Biochemist: How does a binder grip a patch made mostly of loops, crowded with lysines and broken by a few hydrophobic side chains? The target is an L,D-TPase catalytic domain-containing protein from Alphaproteobacteria, and the binder is a nanobody.

Target: MDVVVSRSGIGKIGNFRFKCCLGRRGVAYEKSEGDHKTPIGTFPLRYIMYRKDRIKKPKTNLSVYTIKKNHGCCDNPNGTNYNKIYIKKGTIDKESLWRKDFLYNIIIVIGYNDQPIQKGKGSAIFIHLSTKKYNPTKGCIGLHLKDMKKLLSYNLRNIKII

Starting nanobody: QVQLQESGGGLVQPGGSLRLSCIASGRTDDIDAMGWFRQVPGKERTFVSGIELIYDETYYVNSVKGRFTISRDRAKNTVYLQMNSLKPEDTAVYYCAADYDGSNNLYWGQGTQVTVSS

This is the structural model for those sequences.
């Protein structure tokens, strides 16, 4: 089944509707890196990653991986790992998936700009947990944990952002 | 800013119980979740339990599941950790933490010592 997310911050799959937050500057048909917009289109949901030290393994049809301290996702258009989840080397990196807060306790990787990767067209677009007040994102889609658990109970294939 | 103050630590025998409290003050409306971490000397802080403050869904590391219960009192901005069936390996400094406003930081209390020994 496909999940549909509207620019107004409403997600839907089957009879399930949920509130979500999107990029601070709305949506874009042609996104660029750093524009704080969520991409319009239909994209595959690739797999999930989660904090094994904080939550139980999510039950889902998607492949499930653990977030490690050294996982990153490069958002530098000139980097060799641009828009890839990779093993970091070195110290503090704003690209880290190992967040101190709880927002990345569970993420769904959206297949945006990944086959093929075009430099500068945007990176690191996930579905992740939102703040209590649904604070806008830099382009990701955020929802509350209760809604994330229910979303993952469906047979997920694609996300359509409109 | 958010400030956190823990209390309730102490010395107990194996099998005993303690109840930790953490009072939040300051800009508490933007706290998304609260929880407990623990630290043994020479090691990093590790997650113990958490509660998200929208639907009160709770999280536990496997080693404490069934023995520890996290709860909160909304009116007092207080989170509790009821620790039952305590084991020597639960000995640590326990820190209250708050996940505040999506900042990629946790706010920490000063810690309370829990010691489980004969």
């Amino acid at each position: 089944m496909d999940v549909v997310v509207s620019r107004s911050g409403i997600g839907k799959i089957g009879n399930f509707r949920f509130k979500c937050c999107l990029g601070r500057r709305g949506v874009a048909y042609e996104k660029s890196e750093g524009d704080h917009k969520t991409p319009i289109g239909t994209f595959p949901l690739r797999y999930i990653m989660y904090r094994k030290d904080r939550i139980k393994k999510p039950k889902t049809n998607l492949s499930v991986y653990t977030i490690k301290k050294n996982h990153g996702c490069c958002d530098n258009p000139n980097g060799t790992n641009y828009n890839k989840i990779y093993i970091k080397k070195g110290t503090i990196d704003k690209e880290s998936l190992w967040r101190k807060d709880f927002l990345y306790n569970i993420i769904i990787v959206i297949g945006y700009n990944d086959q093929p990767i075009q430099k500068g067209k945007g990176s690191a677009i996930f579905i992740h947990l939102s703040t209590k007040k649904y604070n806008p994102t830099k382009g990701c889609i955020g929802l509350h944990l209760k809604d994330m658990k229910k979303l993952l109970s469906y047979n997920l294939r694609n996300i359509k952002i409109i | 800013q958010v400030q956190l103050q823990e209390s309730g630590g102490g010395l107990v025998q194996p099998g005993g119980s303690l109840r930790l409290s953490c009072i939040a003050s300051g800009r508490t409306d933007d706290i998304d979740a609260m929880g407990w971490f623990r630290q043994v000397p020479g090691k990093e802080r590790t997650f113990v339990s958490g509660i998200e403050l929208i639907y009160d869904e709770t999280y536990y590391v496997n080693s404490v599941k069934g023995r520890f219960t996290i709860s909160r009192d909304r009116a007092k901005n207080t989170v509790y950790l009821q620790m039952n069936s305590l084991k020597p390996e639960d000995t640590a400094v326990y820190y209250c933490a708050a996940d505040y406003d999506g900042s990629n930081n946790l706010y920490w209390g000063q810690g309370t010592q829990v010691t489980v020994s004969s």

Structural biologist: The starting design offers carboxylates to the lysines and nonpolar groups to the hydrophobic spots. Every structure and binding verdict here is a computed prediction, not a measurement. Numbering is sequential along each chain, without an antibody scheme.

Biochemist: The first step is I54A, in CDR2. What happens?

Structural biologist: It ranks far better and becomes the current lead. Isoleucine lies against target K132 and H144, while alanine keeps only H144. Elsewhere, binder I31 gains a backbone hydrogen bond to target K132, binder F37 meets target F102, and binder E52 bonds to the backbone of target L145. Removing bulk may let the surfaces settle together.

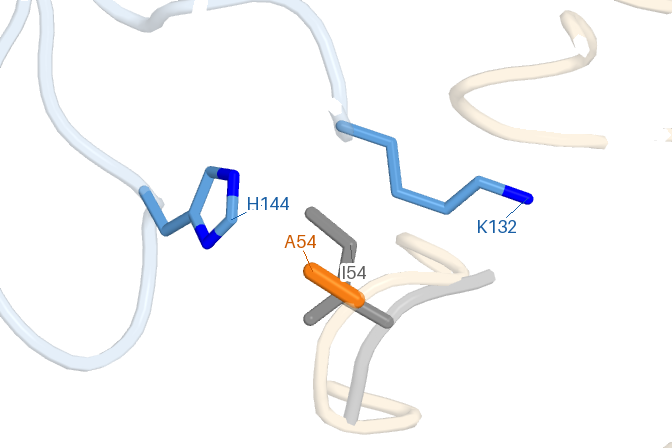
I54A beside target K132 and H144, with the old side chain gray, the new one orange and target residues blue. The close-ups each come from a single predicted structure, whose polar contacts are dashed; the text follows the consensus of the predictions, so the two can differ.

Biochemist: What about N105K in CDR3?

Structural biologist: It is predicted to be neutral, so the current lead stays. Either side chain only grazes target K100 and D101, and the added charge finds no firm partner.

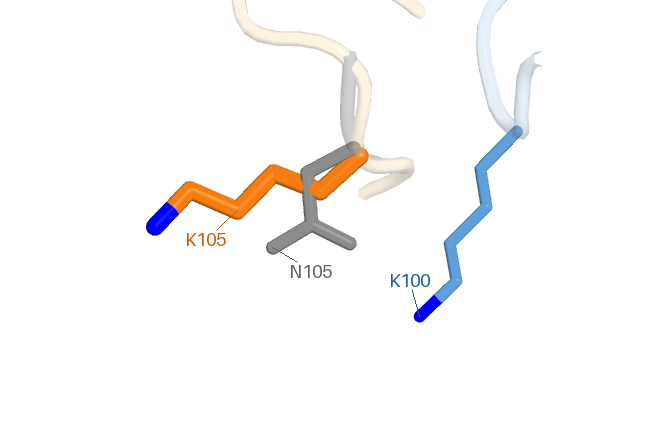
N105K beside target K100.

Biochemist: And D99F, also in CDR3?

Structural biologist: It ranks about the same and is not kept. The aspartate touches target F102 and hydrogen-bonds to its backbone, but sits near the like charge of target D101. Phenylalanine gives up both bond and repulsion, lying against target K100, D101 and F102. Binder Y59 replaces F37 on target F102, and binder E52 loses target L145. Gains and losses may cancel.

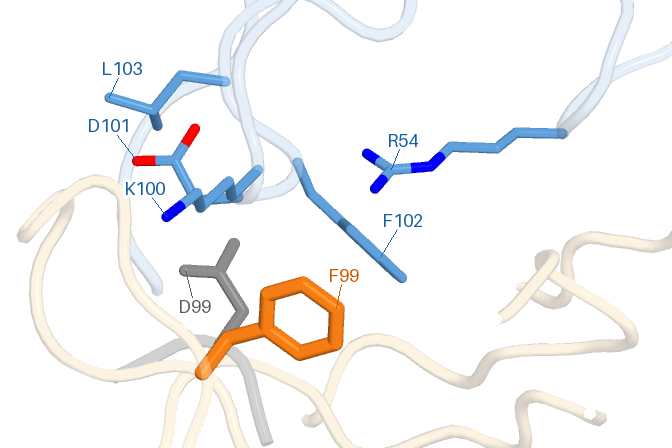
D99F with target R54, K100, D101, F102 and L103.

Biochemist: Suppose I31M in CDR1 comes with E52T and Y55R in CDR2.

Structural biologist: Predicted affinity is essentially unchanged, and none is carried forward. Binder M31 keeps the backbone bond to target K132. Binder R55 forms a salt bridge with target D147 but brings positive charge near target K146, while the short threonine loses the backbone bond to target L145. Their separate effects are unresolved.

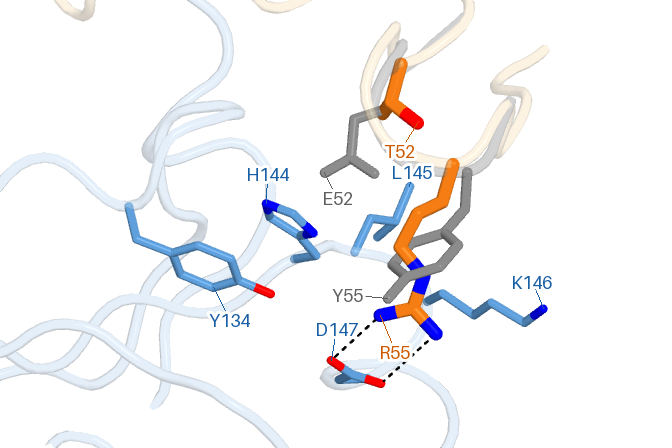
Y55R and E52T with target Y134, H144, L145, K146 and D147.

Biochemist: How do D101Q, N104E and L106W fare together in CDR3?

Structural biologist: They rank far worse and are dropped. In the current lead, binder D101 hydrogen-bonds to target N135, while binder N104 and L106 hold the target loop from R99 to F102. The variant cannot be placed reliably, so its contacts are unknown and no single edit takes the blame.

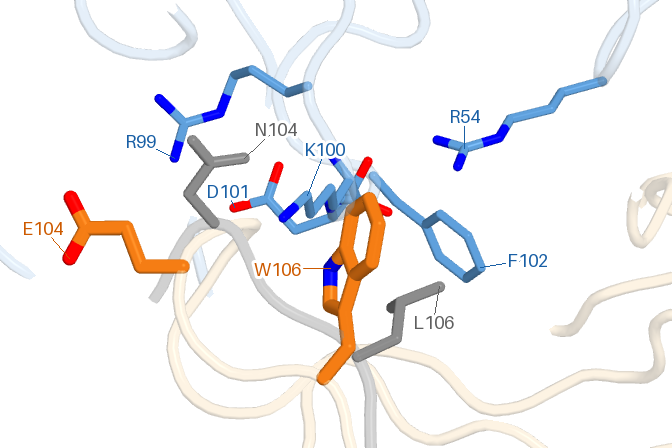
L106W and N104E laid onto the earlier design's pose, near target R99, K100, D101 and F102.

Biochemist: Take one edit in each CDR: M34W, A54D and D99M.

Structural biologist: Predicted affinity is far lower, leaving the current lead in place. Beforehand, binder M34 only brushes target F102, binder A54 touches target H144, and binder D99 bonds to the target backbone. No trustworthy complex emerges afterward. Tryptophan might disturb the nanobody's core, but that is conjecture.

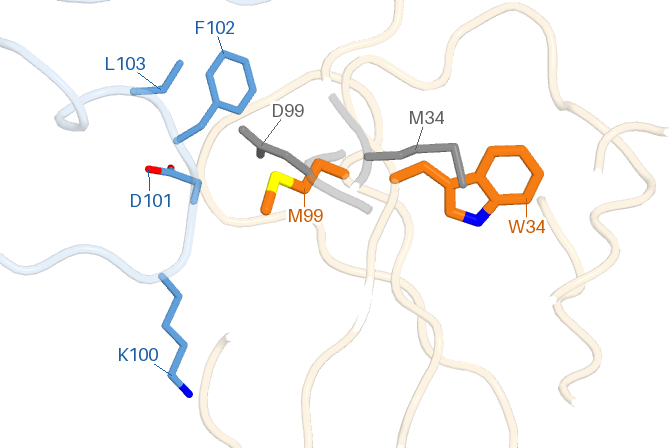
D99M and M34W with target K100, D101, F102 and L103.

Biochemist: What does Y59D do in CDR2?

Structural biologist: The ranking hardly moves, so tyrosine stays. Its ring rests on target I55 and L145. Aspartate keeps I55 and trades L145 for a salt bridge to target K149, which binder E57 and T58 also engage in new ways. Charge pairing seems to compensate for lost packing.

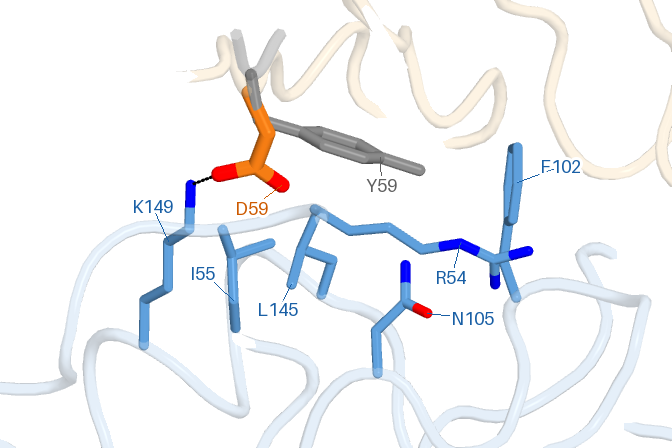
Y59D with target residues including I55, L145 and K149.

Biochemist: And lengthening an acid, with D99E?

Structural biologist: That is predicted to be deleterious and is discarded. Glutamate keeps the same contacts with target D101 and F102, including the charge repulsion, but binder L106 loses its packing against target F102. Perhaps the extra methylene shifts CDR3 without relieving the conflict.

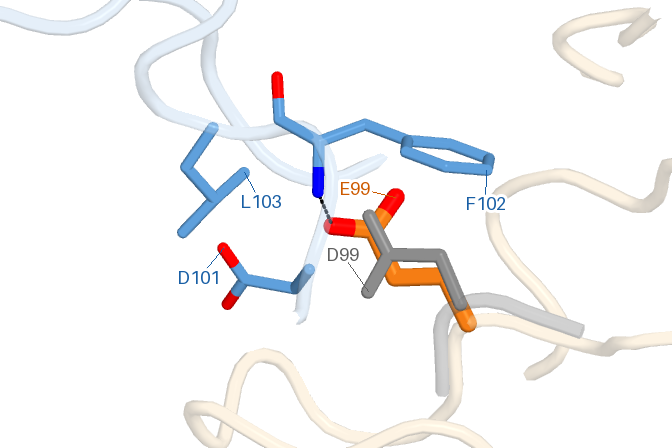
D99E with target D101, F102 and L103.

Biochemist: What comes of Y55H in CDR2?

Structural biologist: Predicted affinity is higher, and it joins I54A in the current lead. Like tyrosine, histidine lies against target H144 and K146, but it adds a hydrogen bond to H144. The smaller ring apparently places a polar atom well, even though binder E52 loses its bond to the backbone of target L145.

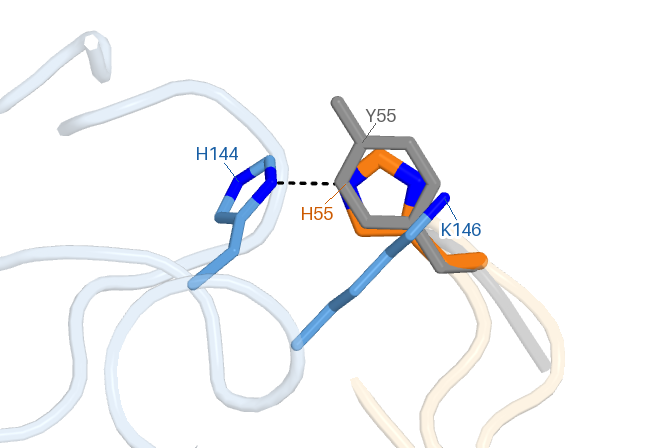
Y55H beside target H144 and K146.

Biochemist: Then E52D, shortening an acid in the same loop?

Structural biologist: It ranks far worse, so glutamate stays. Glutamate reaches target L145, whereas aspartate touches target F102 instead. Binder F37 and D99 lose their packing on that ring, and binder D101 loses its bond to target N135, though CDR3 gains some other contacts. Since the charge is unchanged, reach may matter, but the neutral combination containing E52T shows that a short residue can be tolerated in another setting.

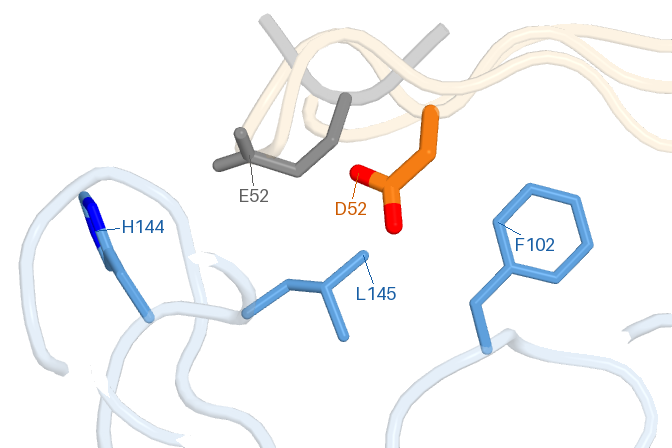
E52D with target F102, H144 and L145.

Biochemist: How about D29E, E57S and D99R, spread across the CDRs?

Structural biologist: The set is predicted to be strongly deleterious and is left behind. It removes binder E57's salt bridge to target K149 and alters the residues bonding to target K132 and F102. Arginine might seem a natural partner for target D101, but there is no dependable model of this complex to show what it does.

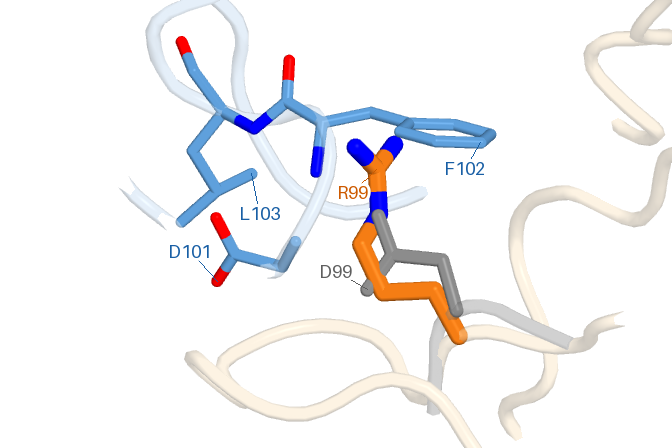
D99R laid onto the earlier design's pose, with target D101, F102 and L103.

Biochemist: What does G102S change in CDR3?

Structural biologist: It ranks level with the current lead, which keeps glycine. Serine turns a glancing approach to target L103 into packing, while binder D99 stops packing against target F102, plausibly an even exchange.

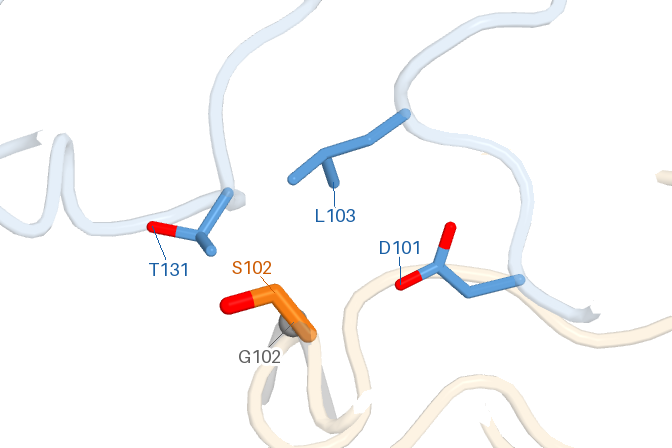
G102S with target D101, L103 and T131.

Biochemist: Consider A33N in CDR1 with S103R and L106I in CDR3.

Structural biologist: This step ranks better, and all three enter the current lead. Locally, little explains why: binder N33 still touches target F102, binder R103 only skims target D101, and binder I106 keeps target K100 but loses F102. The benefit may lie in CDR2, where E52 meets target H144 and regains its bond to target L145, and binder E57 packs against target K149. Binder I31 loses its bond to target K132. Credit belongs to the combination.

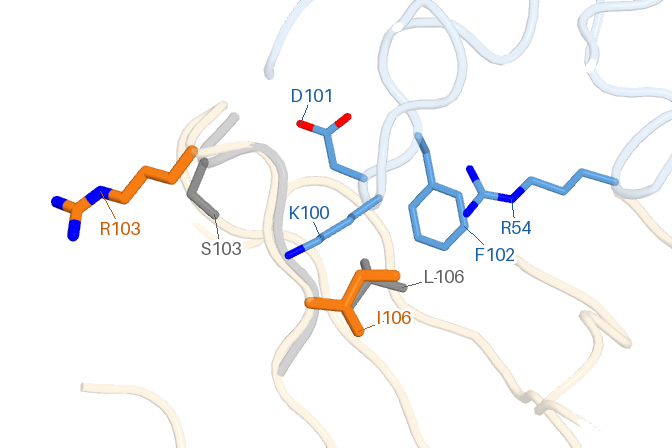
L106I and S103R with target R54, K100, D101 and F102.

Biochemist: And D30E in CDR1 with D99W and N105D in CDR3?

Structural biologist: Predicted affinity is much lower, so they are set aside. Before the edits, binder D30 pairs with target K133, binder D99 bonds to target F102, and binder N105 is peripheral. Tryptophan could crowd the target loop, but the variant's placement is too uncertain to establish a cause.

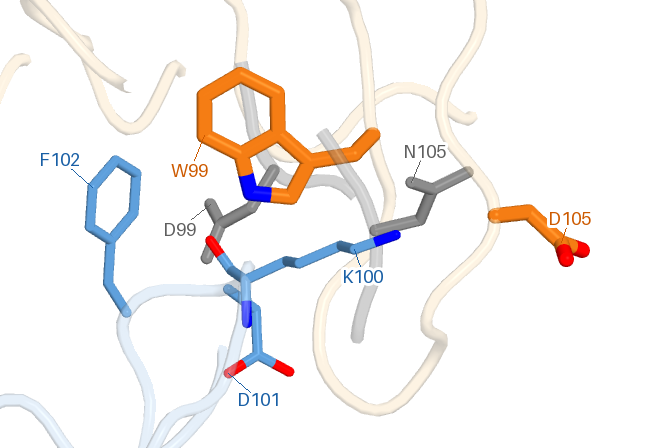
D99W and N105D with target K100, D101 and F102.

Biochemist: What about D30A and D32N in CDR1, plus N104S in CDR3?

Structural biologist: They rank worse, and the current lead stands. Alanine loses the salt bridge to target K133, although binder D29 takes it over. Binder N32 preserves the contacts with target T131 and K132. Serine gives up asparagine's packing on target R99 and the hydrogen bonds to target K100 and D101. That loss is a plausible cause, though it is not isolated.

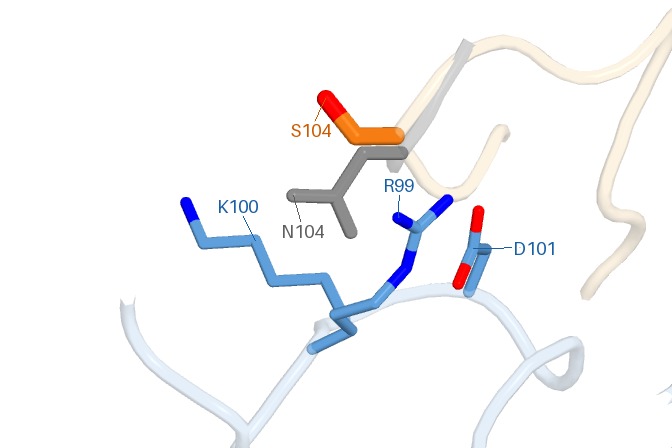
N104S with target R99, K100 and D101.

Biochemist: Which design is best overall?

Structural biologist: The one carrying A33N, I54A, Y55H, S103R and L106I. It ranks far better than the start, and its interface is confidently modelled.

Final nanobody: QVQLQESGGGLVQPGGSLRLSCIASGRTDDIDNMGWFRQVPGKERTFVSGIELAHDETYYVNSVKGRFTISRDRAKNTVYLQMNSLKPEDTAVYYCAADYDGRNNIYWGQGTQVTVSS

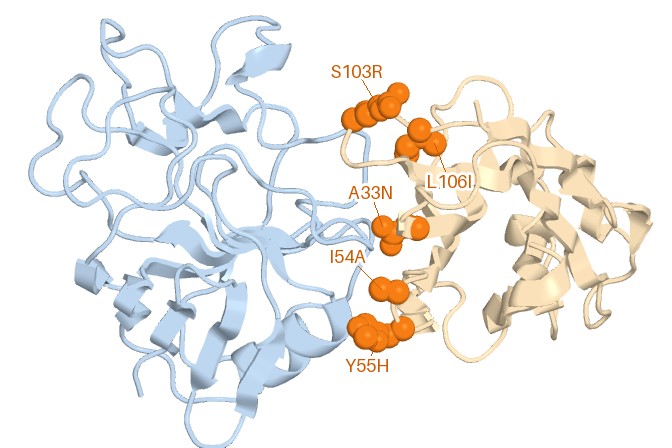
The whole final complex, with the target pale blue, the binder pale orange and side chains that differ from the start as orange spheres.

Biochemist: So what does this target want from a binder?

Structural biologist: The predictions favor a close CDR2 fit around target H144 to K146, with small alanine at 54, hydrogen-bonding histidine at 55, and glutamate over aspartate at 52. These preferences are the clearest, because single edits reveal them.

The favored model also surrounds target F102 with binder N33 and the framework aromatics F37 and F47. Binder acids D30, E44 and E57 pair with target K133, K69 and K149, respectively, while polar binder residues D32, D99 and N104 hydrogen-bond to the target's loop backbones.

The predictions argue against isoleucine at binder position 54 and glutamate at 99. They also suggest caution when changing several interface residues at once: every combination that alters binder D99 or N104 ranks lower, although D99F alone is neutral. Even on this charged surface, a new salt bridge brings no predicted gain in the steps where it comes at the cost of an existing contact.